Designing a minibinder against the IS605 family transposase OrfB

The target was the IS605 family transposase OrfB from Bacillota, possibly a single domain of the full protein. Its site combined an N-terminal strand with neighbouring helices that offered both hydrophobic and polar side chains.

Target sequence: MKRSYKIEINPTQEQKTKIHQTINVSRFVYNFYIAHNKEVYEKERKFISGMDFSKWLNNEYIPNNQDKKWIKEVSSKTTKQAIMNGDKAFRDFFKKAKDFPRFKKKKNQDVKVIFLRIIRMIGL

Starting 83-residue binder: GDHFESEMERSVGRLLRITLRRVVRLFARRARYERPLRPRIRVSFDPRTGIYTLLLTMEVDDRLDRIVREAIRAYKEAMRRFV

Predicted complex (target, then binder):
């Protein structure tokens, strides 16, 4: 049987803004991790784990770079998830499951981070 | 002004469509519904009310209908609380 379901969503302006902030921060932090790790891998054949990068980002990079304080406007879970997505992309590359990680473009939204927040809210 | 708001609202609409599809597939997978799913989702936005309307259309049996309705209920609550 073919069914149609009508779903109405009325996000507040604050929620729309938060979605945009989350997408932008997630994309920046992912690309930052990929770029940093790409350089280290190409020069030294070493890999910086997502966990180590997250510690460095929060404890050293952001405190020493005032123009990057906007990263803190989203939850720390958001930035950690974006970094761990990059970590998985590198691990999939090392396992030969995927090509070398590519940078995310502004047009390519980071839906994965938003989706993972939604399933957390659902309790899954 | 209006162009900026239109781009934001298009971006939100696209995100709602993709995330709804993924939540439906997640609920089906957790329920071990193994038949192929073919959800089609259209999104419209009414600038007068600020309401996004997602129209999900798919073939369902009684079991999948219950799974989809549960997924929709959970999705709406999560979006209401999104912060």
């Amino acid at each position: 049987m073919k069914r149609s379901y009508k779903i109405e969503i009325n996000p507040t302006q604050e929620q729309k803004t938060k979605i945009h902030q989350t997408i932008n921060v997630s994309r920046f932090v992912y690309n930052f991790y990929i770029a940093h790790n790409k350089e280290v891998y190409e020069k030294e054949r070493k890999f910086i784990s997502g966990m180590d990068f997250s510690k460095w980002l929060n404890n050293e990079y952001i405190p020493n770079n005032q123009d990057k304080k906007w990263i803190k406007e989203v939850s720390s879970k958001t930035t950690k998830q974006a970094i761990m997505n990059g970590d998985k992309a590198f691990r999939d590359f090392f396992k030969k499951a995927k090509d070398f990680p590519r940078f995310k473009k502004k047009k390519n939204q980071d839906v994965k981070v938003i989706f993972l927040r939604i399933i957390r809210m659902i309790g899954l | 002004g209006d162009h900026f708001e239109s781009e934001m609202e298009r971006s939100v609409g696209r995100l709602l469509r993709i995330t709804l599809r993924r939540v439906v597939r997640l609920f089906a997978r957790r329920a071990r519904y193994e038949r192929p799913l073919r959800p089609r989702i259209r999104v419209s936005f009414d600038p007068r009310t600020g309401i996004y309307t997602l129209l999900l259309t798919m073939e369902v049996d009684d079991r999948l209908d219950r799974i989809v309705r549960e997924a929709i209920r959970a999705y709406k609550e999560a979006m209401r609380r999104f912060v």

All structures and binding effects here were computed, and none was measured. Target residues are always labelled as such; the rest belong to the binder.

In the starting model, binder strand 2 paired with target M1 to I9, while helices 1 and 2 covered the adjoining surface. Each mutant was made from, and compared with, the reference, meaning the best design up to that point.

1. E9D+S11D+L26R+Y52F was predicted to bind more tightly and became the reference. In helix 1, D9 kept the salt bridge to target K16, D11 added a hydrogen bond to target H20 and contact with target I23, and R26 traded target L124 for target F115. On the strand, F52 still met target I9 and P11, suggesting that the hydroxyl was dispensable. No single mutation could be credited.

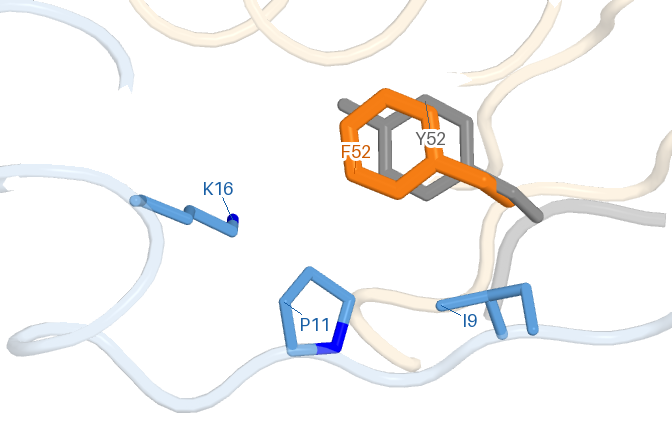
Y52F near target I9, P11 and K16, with the old side chain gray, the new one orange and target residues blue. In every panel, a dashed line is a polar contact in that particular model; the text follows the consensus of the predictions, so the two can differ.

2. I51Y+F52W+F82T was far inferior by the score. Near the C-terminus, F82 had rested against target I19, I114 and R117, whereas threonine kept only the backbone hydrogen bond to target Q15. Y51 lost target E8, and W52 added packing against target I9. Losing the large hydrophobic ring at 82 was a plausible cause.

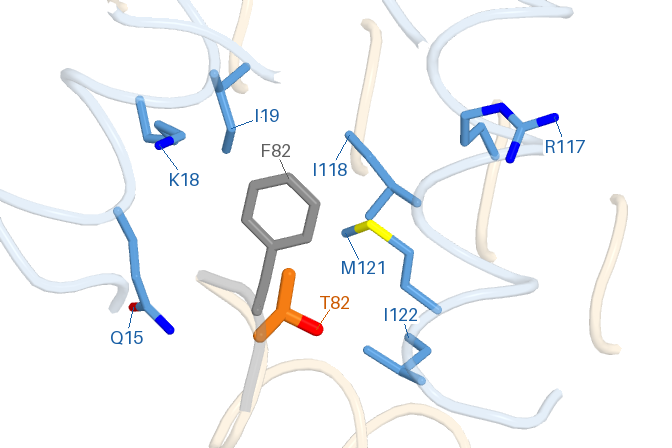
F82T among target Q15, I19, R117 and I118.

3. R14L+E34S+M58L left predicted binding about the same, so the reference stood. L58 preserved backbone pairing with target R3 and reached target Y5, while L14 gave up target Q109. Loop position 34 had no lasting contact either way.

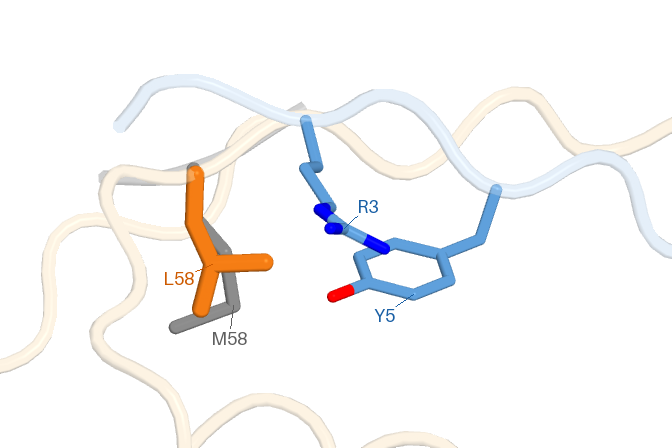
M58L beside target R3 and Y5.

4. M8E+L15V+R30E, all in helix 1, was superior by the score and was carried forward as the reference. E8 stayed against target K16 and H20, exchanging contact with target T17 for a hydrogen bond to target Q13. A carboxylate may have suited this polar, basic patch better than methionine. The smaller V15 retained target I19, I23 and I114 but lost target V111, and E30 picked up target L124.

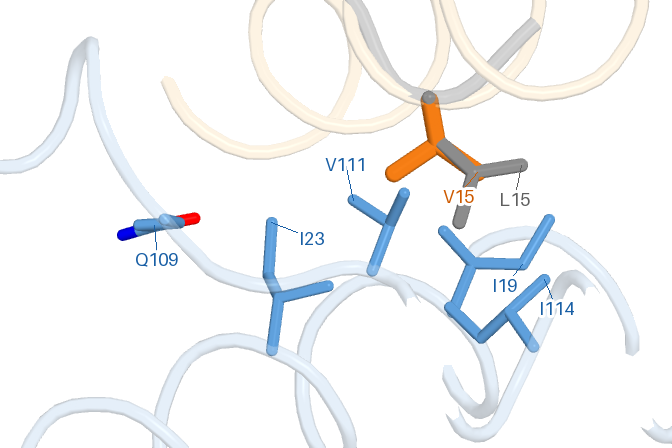
L15V with target I19, I23, V111 and I114.

5. E8T+R14F+L54E+M79K was predicted to bind much more weakly. The binder shifted, and neither T8 nor F14 held a contact. In helix 2, K79 kept target I9 but lost target I118 and Q15. E54 still paired with target I7, although placing charges at 54 and 79, beside target isoleucines, was probably costly.

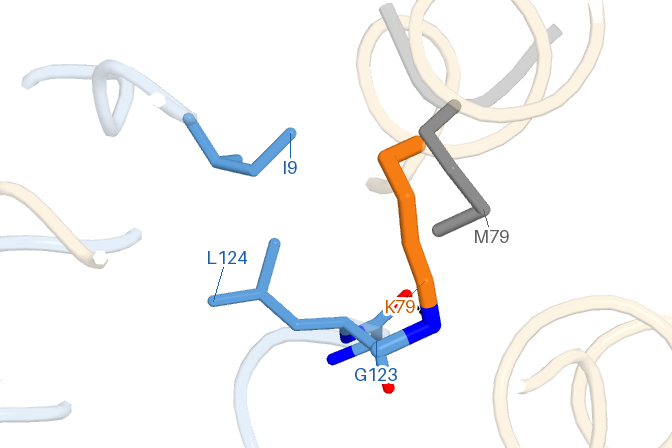
M79K near target I9, G123 and L124, with the old binder overlaid on the new pose.

6. With D9G+L16Q+E70A+F82L, predicted binding was far weaker. G9 lost the salt bridge to target K16, and polar Q16 left target I9. In the altered pose, L82 met only target I122, abandoning the phenylalanine's site. Position 70 stayed off the interface, making the other three mutations likelier causes.

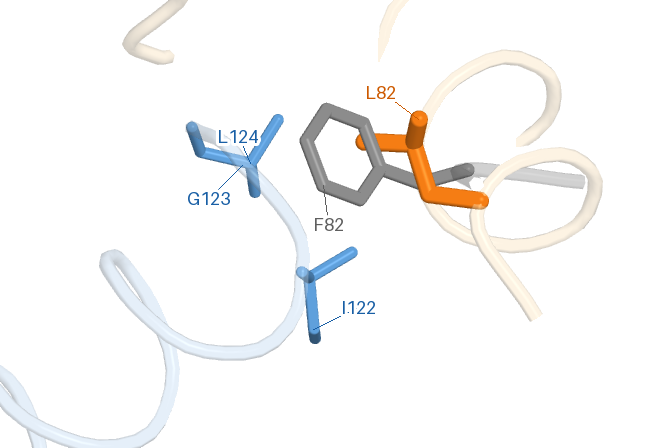
F82L near target I122, G123 and L124, with the old binder superimposed on the new pose.

7. E7Y+L55S+V60I was inferior by the score. E7 had lain against target H20 and formed a salt bridge with target K106, but tyrosine merely grazed the histidine. Position 55 remained marginal and I60 reproduced valine's contacts, which pointed to the missing charge at 7.

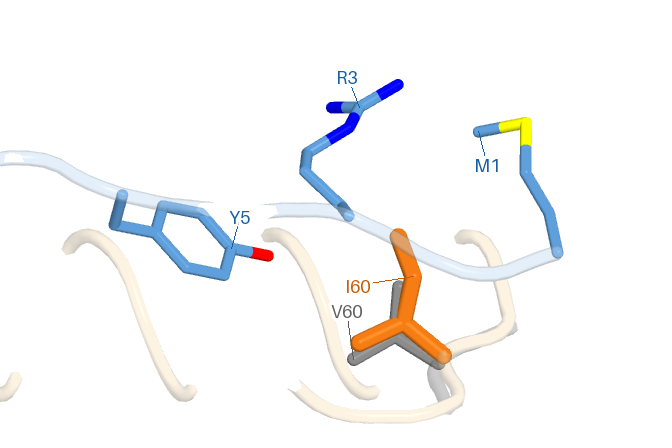
V60I alongside target M1, R3 and Y5.

8. R22N+V23I+L54S+A78K was expected to bind more weakly. N22 moved from target F115 to target I119, I23 lost target F115 and I122, and K78 only brushed target I122, where alanine had fitted closely. S54 maintained pairing with target I7. Poorer coverage of the target's hydrophobic C-terminal helix may have explained the decline.

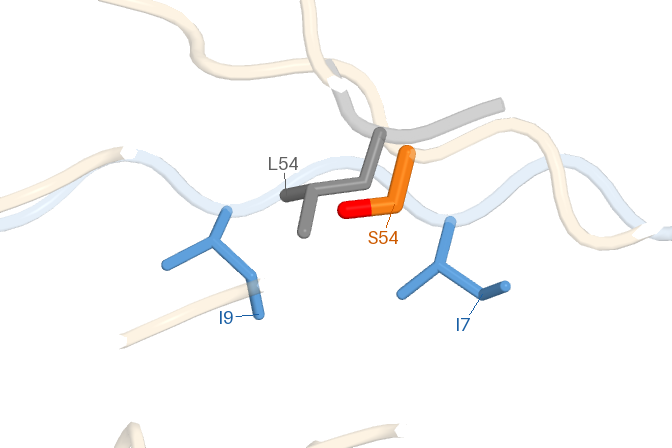
L54S next to target I7 and I9.

9. D2E+E34R+R38Y came out level with the reference and was not kept. All three positions lay in loops that made no persistent target contact before or after, consistent with the neutral result.

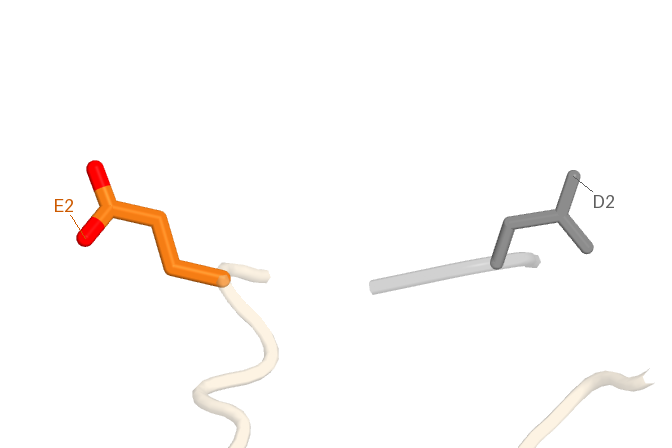
D2E, with the old binder laid over the new pose and no target residue close enough to draw.

10. E7Q+D9Q+M58E+Y75R was greatly inferior by the score. The neutral amides lost the salt bridges to target K106 and K16, and the binder moved. Y75 in helix 2 had covered target I9 and I118, a hydrophobic spot that arginine vacated and presumably suited poorly. E58 kept its backbone bond to target R3.

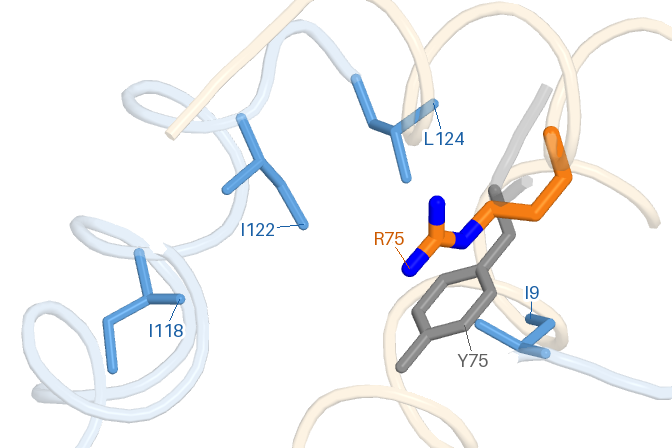
Y75R with target I9, I118, I122 and L124.

11. For E7L+R22E+L56I+E59V, the prediction was weaker binding. L7 lost target H20 and K106, and V59 lacked the glutamate's hydrogen bonds to the backbone of target M1 and K2. E22 still touched target F115 and I56 added target I7, so the lost polar interactions seemed the likelier explanation.

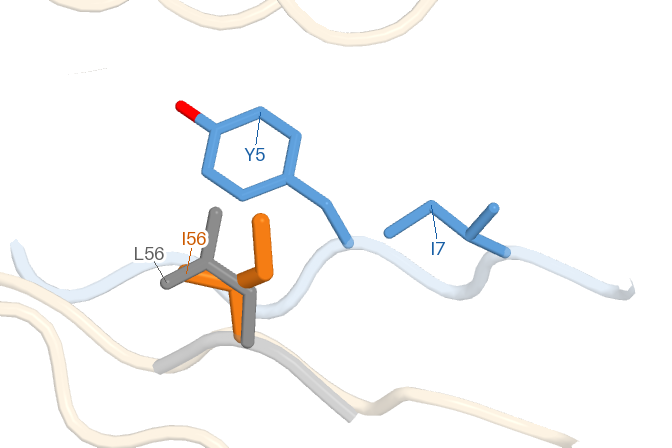
L56I beside target Y5 and I7.

12. L16V+T19H+L55I+F82Y was predicted to bind far more weakly. The pose changed: V16 went from target I9 to target I119, and H19 from target F115 and I118 to target I122 and L124. Y82 left the phenylalanine's site for target M121 and I122, while I55 gained target K6. Larger polar groups at 19 and 82 may not have fitted the original arrangement.

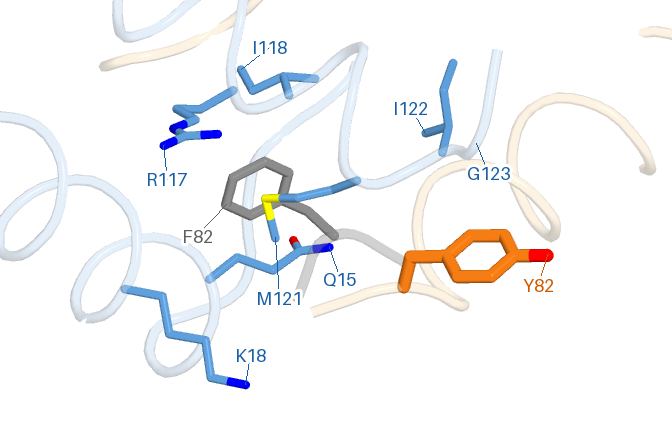
F82Y near target Q15, R117, M121 and I122.

13. By the score, F52E+M58K+A78L+M79I was far inferior. E52 and K58 lost their backbone bonds to target I9 and R3, respectively, suggesting that the strand had loosened toward both ends. In helix 2, L78 gained target I118 as I79 lost it.

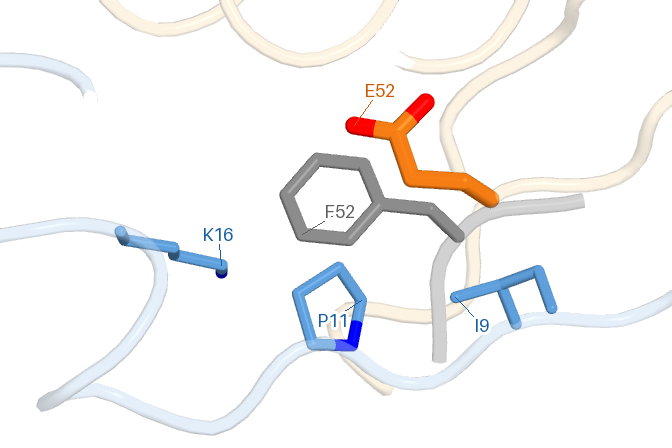
F52E with target I9, P11 and K16.

14. D2E+R35K+R38Y made no appreciable difference to predicted binding, and the reference stayed. These loop residues remained away from the interface. Elsewhere, D11 regained a hydrogen bond to target Q109 without evident benefit.

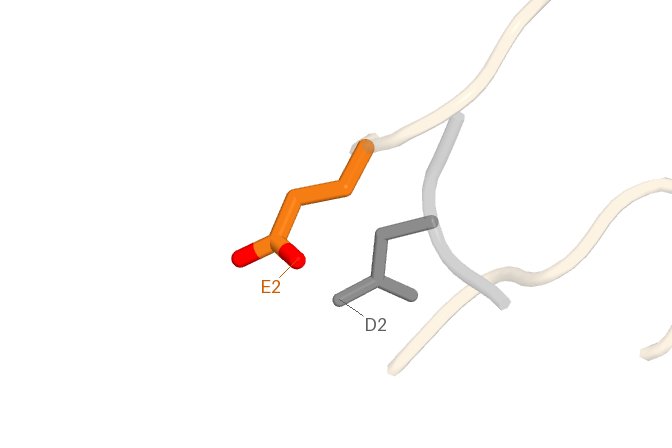
D2E, with no target residue near enough to show.

15. E30D+I51M+L56R+R81K roughly tied with the reference and was not adopted. R56 lost side-chain packing against target Y5 but preserved the backbone bond, which may have mattered more. D30 and K81 loosened their contacts with target L124 and M121, respectively, while M51 kept target E8 and N10.

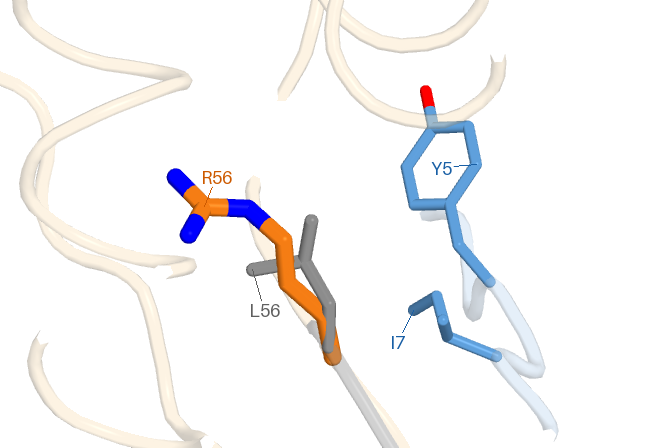
L56R next to target Y5 and I7.

16. R14M+I51M+L56E was predicted to bind about as tightly as the reference, which was retained. M14 settled against target Q109, and M51 lost target N10. Like arginine, E56 kept only the backbone bond to target Y5, so this position apparently tolerated either charge.

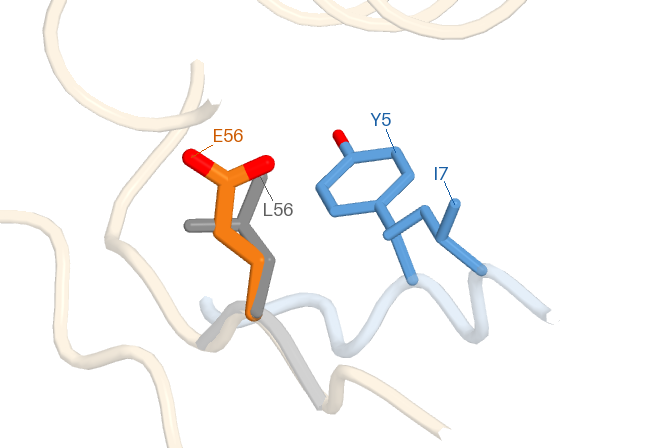
L56E alongside target Y5 and I7.

17. R22Q+F27I+R69M+V83Y was comparable by the score and was not carried forward. M69 removed a positive charge near target R3, and Y83 reached target K18 and hydrogen-bonded to target T22. Q22 held target F115, but I27 lost target I122. Gains and losses may have cancelled.

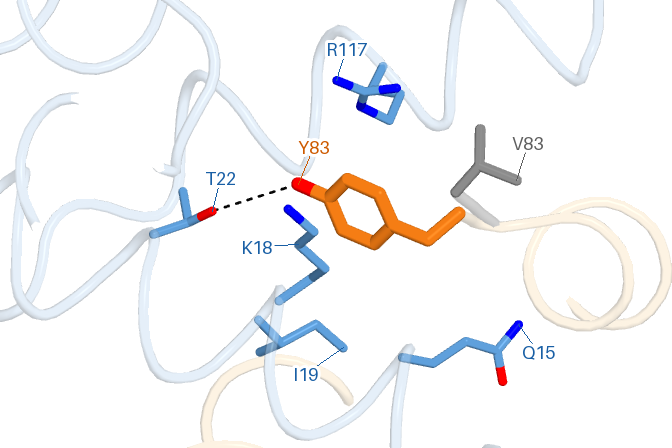
V83Y among target K18, T22 and R117.

18. E7Q+E8F+I72Y+R81G was modelled as binding more weakly. Q7 lost target H20 and K106, while F8 stayed against target K16 and H20 but lost the hydrogen bond to target Q13. Y72 retained target Y5 and I7, and G81 scarcely reached target M121. Removing acids beside target lysines again seemed a likely contributor.

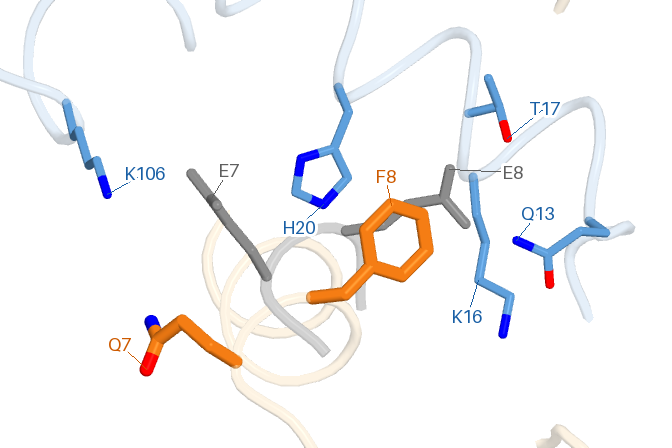
E8F and E7Q near target Q13, K16, H20 and K106.

The best design overall was mutant 4, carrying M8E+E9D+S11D+L15V+L26R+R30E+Y52F relative to the start. It was far superior to the starting binder by the score, and its interface was predicted with confidence.

Final sequence: GDHFESEEDRDVGRVLRITLRRVVRRFAREARYERPLRPRIRVSFDPRTGIFTLLLTMEVDDRLDRIVREAIRAYKEAMRRFV

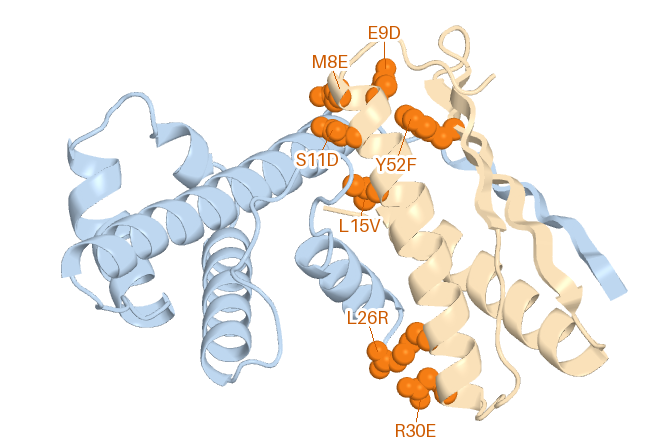
The final complex, with the target pale blue, the binder pale orange and side chains that differ from the start as orange spheres.

For this target, the predictions favored three features, all inferred from mutations made in groups. The first was an acidic start to helix 1: E7 facing target K106, E8 reaching target Q13, D9 paired with target K16, and D11 bonded to target H20. Every mutant that removed the acid at 7, 8 or 9 was inferior.

The second was backbone pairing from F52 to V60 along the target's N-terminal strand. The predictions favored phenylalanine at 52, leucine at 54, methionine or leucine at 58, and glutamate at 59. Charges at 52, 54 or 58 appeared only in far inferior mutants, whereas 56 accepted them.

The third was close, largely hydrophobic packing around target I9, I19 and I114 to I122. This came from compact side chains at 15, 19, 23 and 78, aliphatic L16 and M79, and aromatic Y75 and F82. The predictions argued against replacing F82, even with leucine or tyrosine, and against positive charges at 75, 78 or 79. The substitutions tried at loop positions 2, 34, 35 and 38 made little difference.